The binder, a nanobody, covered a patch of a SnoaL-like domain-containing protein where a helix, neighboring strands and several loops came together. This surface offered many acidic side chains, a few arginines, a tryptophan, a nonpolar area between helix and strand, and a strand edge open to backbone hydrogen bonds.

Target sequence: MSDMRTSREQTVRHLYAAYLDDRKDIVGAMLTEDFTFSSPRDDHIDRATYFERCWPKEPVFRGFDIEFLAIDGDEAVVRYRAEKWDGGSFRNIECFRFRGDKIASVDVYFGRNL

Starting nanobody: EVQLVESGGGLVQAGGSLRLSCAASGFTVSDHAMGWYRQAPGKQRVVVASIFVSGRTYYPDSVKGRFTISRDNAKNTVYLQMNSLKPEDTAVYYCAKSKGVDTDDRVHWGQGTQVTVSS

Predicted structure:
């Protein structure tokens, strides 16, 4: 239990770093083949659609601060603050569901601009 | 500790070229996303070039094809090659470093270097 929790926490933190580093290959290795992504704009989109639609074509983000990370069983909840290159920032909550060491789904809840 | 020092600015005629340099210390430039920004008097800073850790680059349409960002990891330096310069490119140019994930670092800026393009 504690070893799996540590591994899952590291996966979440590494996901955001890989996103900033433009390492789609690293993020792809973290996801299950039947991965789904949901947000206010998307409803259970598959792995291929997620990378096509959500992977940044430009470096929008210059940093993430993970303000809260809790893991309970196969779920993780993250509240983070994102800083953008244009000077804007915002908070989101993202809920992860794991299957083993891989992420099976992400649900995104948009926060307000700061 | 982290320092960014821009150089290479100056006065140039429209159609001319300049190469800006950003000498970095206190971190390794290839480990971070880097960018060039410019600020004209009374305006906000806007991005003109970015380079990801992966090496992929971004340019807004206003400079695409004219500006090129590059880095020399051995010299820990980032460059901005500016060609076909126009009077609207007149601004103070700043180098910037991303902060990353869960660091105490803030976004770091250099002091800036003035570029003036005369008609």
């Amino acid at each position: 239990m504690s070893d799996m929790r540590t591994s899952r926490e590291q996966t979440v933190r590494h996901l955001y770093a890989a996103y900033l580093d433009d390492r789609k290959d690293i993020v792809g290795a973290m996801l299950t083949e039947d991965f789904t992504f949901s947000s206010p704009r998307d409803d259970h989109i598959d792995r291929a659609t997620y990378f096509e639609r959500c992977w940044p074509k430009e470096p929008v983000f210059r940093g993430f601060d993970i303000e809260f990370l809790a893991i309970d069983g196969d779920e993780a909840v993250v509240r983070y603050r994102a800083e953008k290159w244009d000077g804007g920032s915002f908070r989101n909550i993202e809920c992860f569901r794991f299957r083993g060491d891989k992420i099976a789904s992400v649900d995104v809840y948009f926060g307000r601009n700061l | 500790e982290v320092q960014l020092v821009e150089s290479g600015g100056g006065l140039v005629q429209a159609g001319g070229s300049l190469r800006l340099s950003c000498a970095a210390s206190g971190f390794t430039v290839s480990d971070h996303a880097m960018g060039w920004y410019r600020q004209a008097p009374g305006k906000q800073r806007v991005v003109v070039a970015s380079i990801f850790v992966s090496g992929r680059t971004y340019y807004p349409d206003s400079v695409k094809g004219r500006f090129t960002i590059s880095r020399d990891n051995a010299k820990n330096t980032v460059y901005l090659q500016m060609n076909s310069l126009k009077p609207e490119d007149t601004a103070v140019y700043y180098c910037a470093k991303s902060k990353g994930v869960d660091t105490d670092d803030r976004v770091h800026w250099g002091q800036g270097t003035q570029v003036t393009v005369s008609s």

All structures and outcomes below were predicted by a structural model and, though plausible, were not tested by experiment. Residues are numbered sequentially along each chain, not by an antibody scheme. Each design was made from the best one so far, the incumbent, and compared with it.

## Design 1: F52R+S54N+D102Y

In the binder's CDR2, F52 rested on target D22 and P59, while S54 hydrogen-bonded to target D22 and the backbone of D21. In CDR3, D102 formed a salt bridge with target R13 and a backbone hydrogen bond with F64.

Predicted binding was far weaker, and the nanobody could not be placed reliably. Disruption of those polar contacts may have contributed, but no single mutation could be blamed.

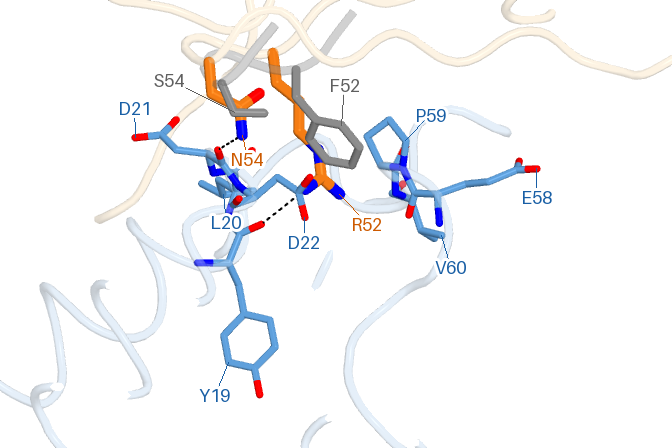
F52R and S54N near target D21, D22 and P59, with old side chains in gray, new ones in orange and target residues in blue. In every panel, a dashed line is a polar contact in that particular model; a bond that most other predictions lack is treated as absent in the text.

## Design 2: K99N

Binder K99, in CDR3, made salt bridges with target D65 and E83 and paired its backbone with that of target R62.

This design was expected to be a much weaker binder, and it had no dependable binding geometry. Asparagine is short and neutral, so the likely cost was the positive charge that had reached both carboxylates.

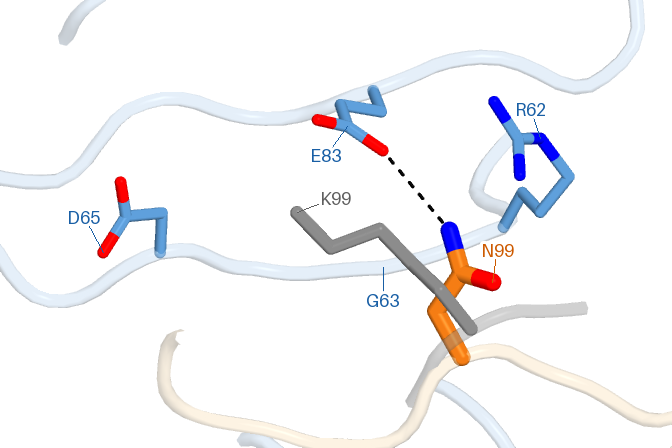
K99N beside target R62, G63, D65 and E83.

## Design 3: M34V+F52M+S98A

Binder M34, in CDR1, only grazed target W85. F52 lay against target D22 and P59, and S98, in CDR3, against target R62 and W85.

The predicted effect was positive, and this design became the incumbent with all three mutations. M52 kept the old contacts and added target W85, while V34 and A98 had the same partners as their predecessors. Flexible methionine may have fitted better than a rigid ring, or alanine may have suited the tryptophan better than serine did; the contributions were not separated.

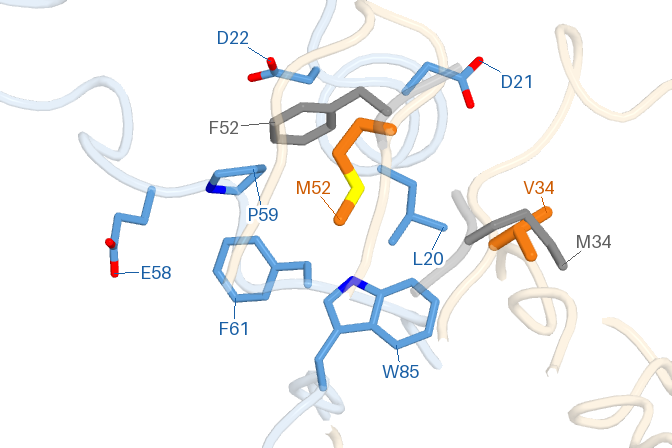
F52M and M34V with target D22, P59 and W85.

## Design 4: M52A

The incumbent's M52 reached from CDR2 to target D22, P59 and W85.

With alanine there, predicted binding was far stronger, and the mutation was carried forward into a new incumbent. A52 still touched target D22 and P59 but no longer W85, and binder R56 lost its packing against D22 while keeping the salt bridge. These losses did not explain the gain. Possibly the smaller side chain let CDR2 settle against the target with less strain.

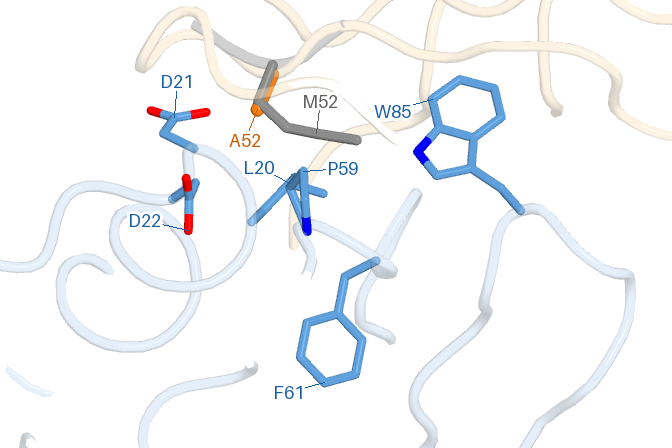
M52A among target D21, D22, P59 and W85.

## Design 5: A33N+A98L+G100H

Binder A33, in CDR1, lay at the fringe of target W85. In CDR3, A98 contacted target R62 and W85, and G100 made a backbone hydrogen bond with target F64.

The design was inferior by the score. N33 hydrogen-bonded to the backbone of target L20, and H100 touched target A17 and hydrogen-bonded to D21. However, H100 lacked the backbone bond to F64, binder L98 and Y37 lost target R62, and binder A52 lost target P59. The added bulk probably displaced contacts worth more than those it created.

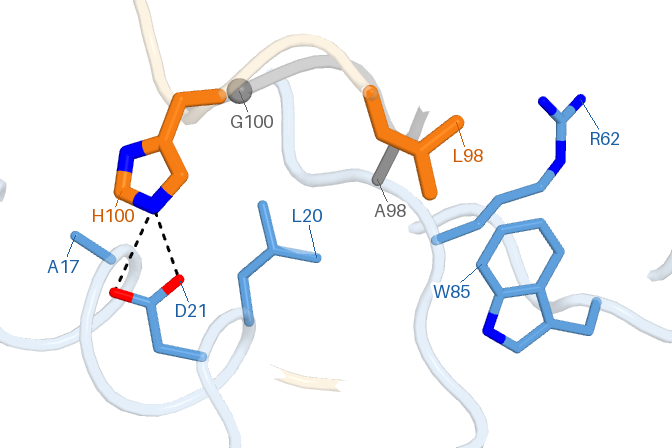
G100H and A98L with target A17, D21, R62 and W85.

## Design 6: V34L+S54T+R56F

Binder V34 scarcely met target W85, whereas S54 hydrogen-bonded to target D21 and D22. R56, also in CDR2, formed a salt bridge with D22 and hydrogen bonds to the backbone of target P56 and K57.

The predicted effect was strongly negative, and no trustworthy complex emerged. Phenylalanine cannot make the polar bonds of an arginine side chain, which made R56F a plausible cause, although branching at position 54 could also have mattered.

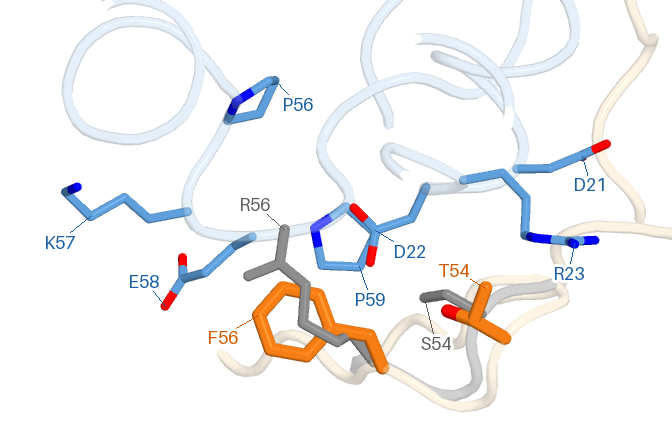
R56F and S54T near target D21, D22, P56 and K57.

## Design 7: G35V+R56K+V101Y

Binder G35, in CDR1, just brushed target W85, and R56 held target D22 and nearby backbone. V101, in CDR3, nestled among target Y16, A17, F64 and I66.

Predicted binding was much weaker, with the nanobody's position left uncertain. Valine and tyrosine may have crowded their sites, and lysine keeps arginine's charge without its spread of hydrogen-bond donors. Any of the three could have been responsible.

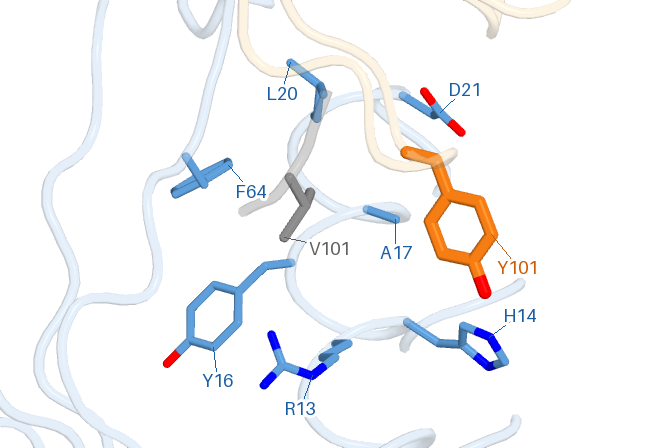
V101Y laid onto the incumbent's pose, near target Y16, A17, L20 and F64.

## Design 8: A33V

The methyl group of binder A33 made only marginal contact with target W85.

The valine variant was expected to be a weaker binder. V33 pressed against target L20 and W85, but binder K99 lost its salt bridge to target E83, and binder V47 lost contact with target D86. Filling this space may have nudged the nanobody away from useful interactions elsewhere.

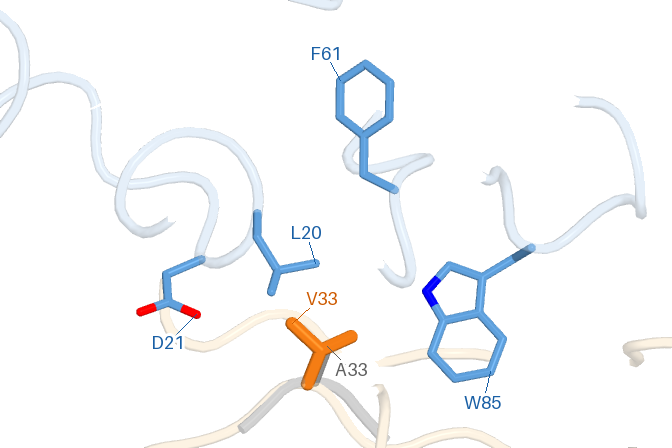
A33V with target L20, D21, F61 and W85.

## Design 9: A33S+Y58N+V101L

Binder A33 sat at the edge of target W85, and Y58, in CDR2, lay on target E58 and P59. V101 occupied the nonpolar area between the target's helix and strand.

Predicted binding was essentially unchanged, so the incumbent stayed. S33 hydrogen-bonded to the backbone of target L20, N58 kept the tyrosine's partners, and L101 traded target I66 for R13. The salt bridge from binder K64 to target E58 disappeared. Either each mutation was tolerated, or gains and losses cancelled.

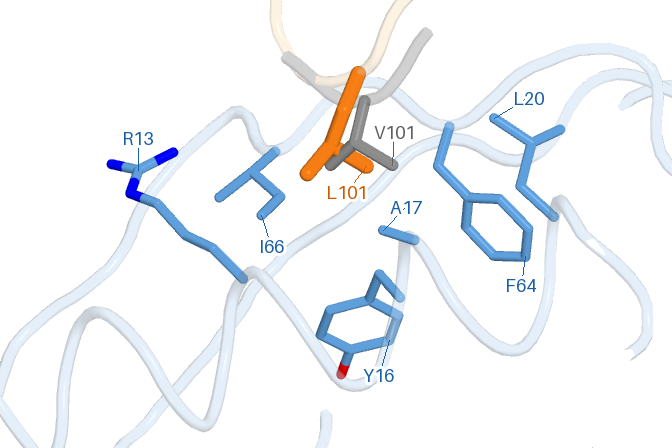
V101L among target R13, Y16, A17, F64 and I66.

## Design 10: G35L+T57A+A98S

Binder G35 and CDR2 residue T57 had only glancing contact with target W85 and P59, respectively. A98, here returned to serine, rested on target R62 and W85.

This design was far inferior by the score and gave no reliable docking. Serine 98 had been compatible with the starting complex, so suspicion fell more on leucine occupying a glycine's place.

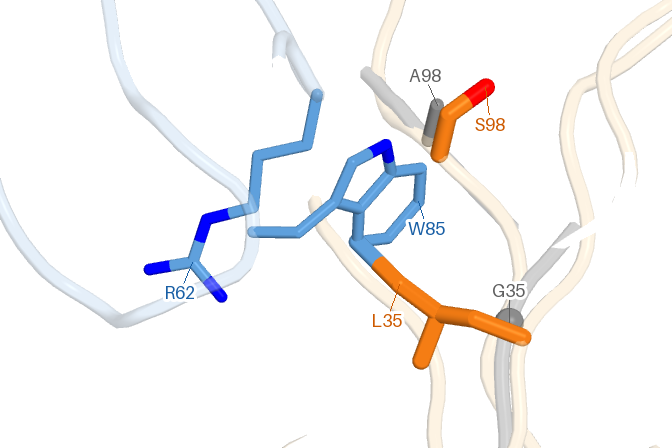
A98S and G35L beside target R62 and W85.

## Design 11: S54D

Binder S54 paired its backbone with that of target D21 and hydrogen-bonded to target D22.

Aspartate had a large negative predicted effect, leaving no credible arrangement of the two proteins. It removed a hydroxyl donor and put a negative charge beside two target aspartates, so repulsion probably compounded the loss of a hydrogen bond.

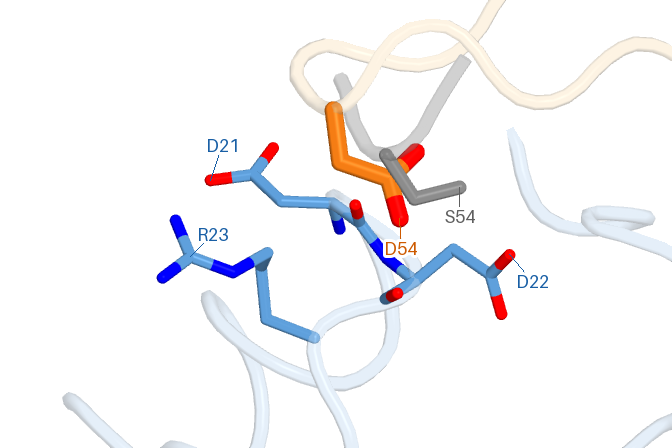
S54D next to target D21, D22 and R23.

## Design 12: G35N

Binder G35, having no side chain, hardly reached target W85.

The variant was expected to be a far weaker binder, and its placement was unresolved. So slight a contact did not account for this. Since every design replacing G35 fared similarly, the position may have lacked room for a larger residue, either within the nanobody or against the tryptophan.

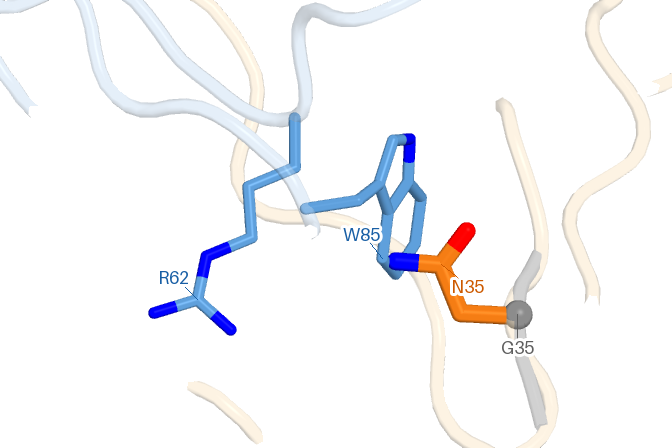
G35N laid onto the incumbent's pose, with target R62 and W85.

## Design 13: A33Y+S54L+T57Y

Binder A33 and T57 skirted target W85 and P59, respectively, while S54 was hydrogen-bonded to target D21 and D22.

Predicted binding was far weaker, and no well-defined complex formed in the model. Leucine could not replace serine's hydroxyl, and tyrosine added bulk at position 33, where even valine had been unfavorable. Both were plausible causes, and T57Y could not be excluded.

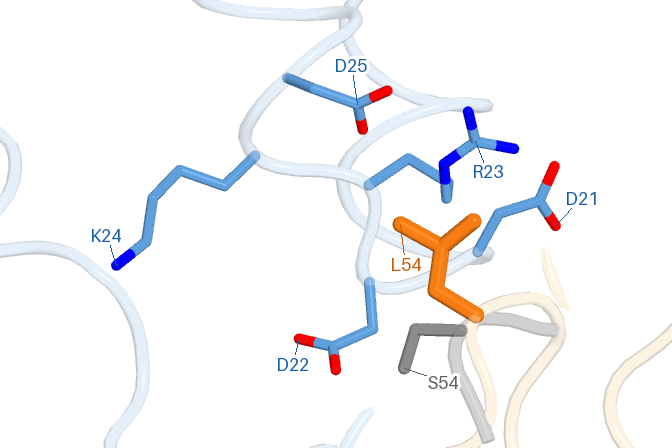
S54L laid onto the incumbent's pose, near target D21, D22 and R23.

## Design 14: V53N

In CDR2, binder V53 leaned against target D21.

The predicted effect was negative. N53 touched the same residue, so the contacts offered no explanation. Asparagine may have given up bound water without gaining a hydrogen bond in return, or supported the loop's shape less well.

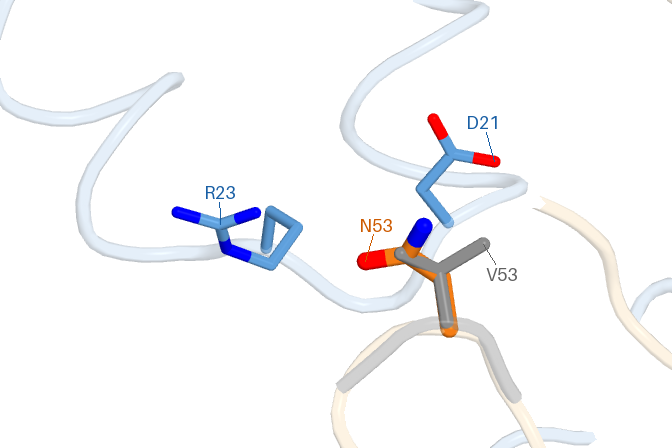
V53N beside target D21 and R23.

## Design 15: V34L+K99I+D102I

Binder V34 was peripheral to target W85. K99 formed salt bridges with target D65 and E83, as D102 did with target R13.

The design was much inferior by the score. L34 remained peripheral, and both isoleucines kept the backbone hydrogen bonds, with I99 lying against target R62 and E83 and I102 against R13 and I66. Their salt bridges were gone, however. Together with K99N, this suggested that CDR3 needed complementary charge as well as backbone pairing.

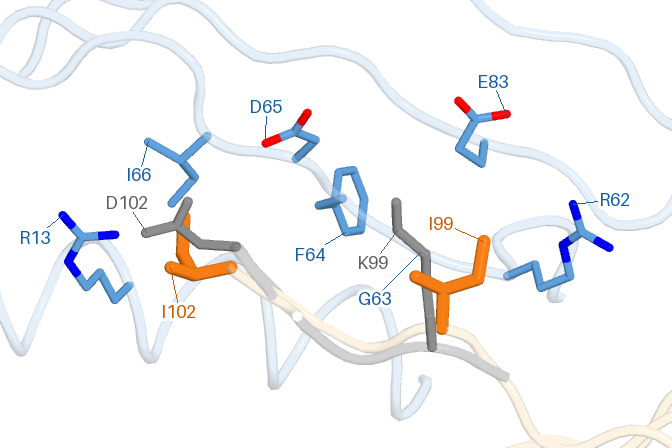
K99I and D102I with target R13, R62, D65, I66 and E83.

## Design 16: D31P+A96S+V101Y

Binder D31, in CDR1, lightly touched target D21, and A96, in CDR3, did the same to target W85. V101 sat among target Y16, A17, F64 and I66.

This combination was expected to be a much weaker binder. P31 stayed at the margin, and S96 gained a hydrogen bond to target R62. Y101 contacted target R13 and A17 but lost Y16, F64 and I66. The ring was probably too large for valine's niche, consistent with design 7, though V101Y was never tested alone.

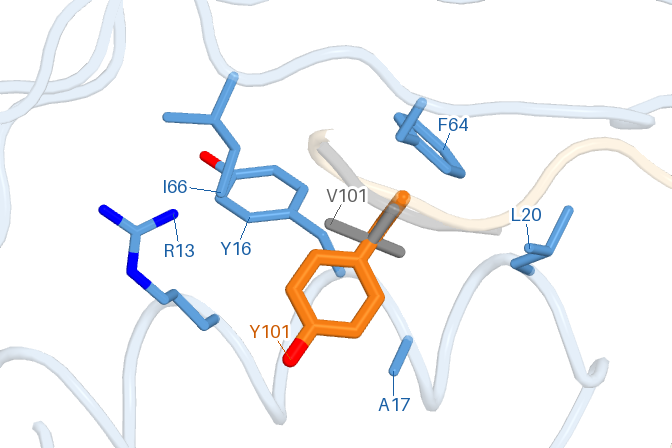
V101Y with target R13, Y16, A17, F64 and I66.

## Design 17: S50I

Binder S50, in CDR2, lay against target W85.

The predicted effect was neutral, and the mutation was not kept. I50 also contacted W85, while binder Y37 lost its hydrogen bond to target R62 and binder K64 its salt bridge to target E58. Any benefit from a more hydrophobic side chain may have been offset by those losses.

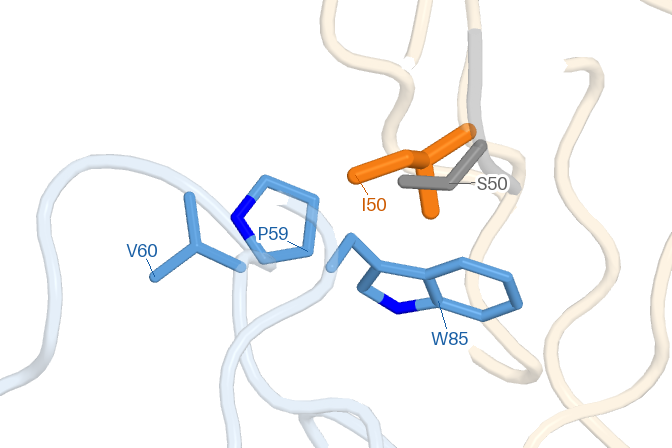
S50I near target P59, V60 and W85.

## The final design and what this target favored

The best of the series was design 4, which carried M34V+F52A+S98A relative to the start. Its predicted binding was far stronger than the starting nanobody's, and its interface was modelled with confidence.

Final sequence: EVQLVESGGGLVQAGGSLRLSCAASGFTVSDHAVGWYRQAPGKQRVVVASIAVSGRTYYPDSVKGRFTISRDNAKNTVYLQMNSLKPEDTAVYYCAKAKGVDTDDRVHWGQGTQVTVSS

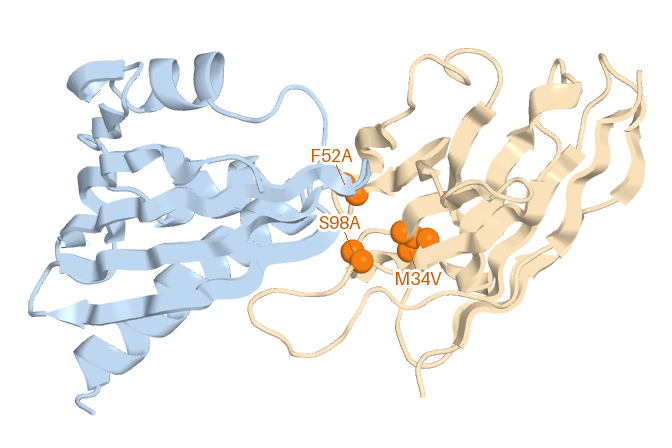
The whole final complex, with the target in pale blue, the binder in pale orange and the side chains of M34V+F52A+S98A as orange spheres.

The predictions favored a CDR3 that paired its backbone with target R62 and F64 and matched the surrounding charges, with binder K99 facing target D65 and E83 and binder D102 facing target R13. Between them, the binder did best with glycine at 100 and a medium aliphatic residue at 101, where valine was retained and leucine appeared tolerable. In CDR2, they favored alanine at 52, valine over asparagine at 53, and the hydrogen-bond donors S54 and R56 against target D22. Around target W85, binder Y37, V47, S50 and A98 supplied the packing, with a small residue preferred at 33 and glycine at 35, while position 50 also accepted isoleucine.

The predictions argued against a negative charge at binder position 54, loss of the positive charge at 99, and added bulk at 33, 35 or 52, and probably against an aromatic ring at 101. On this surface, extra contacts alone did not strengthen predicted binding, and compact side chains that preserved the salt bridges and backbone hydrogen bonds fared best.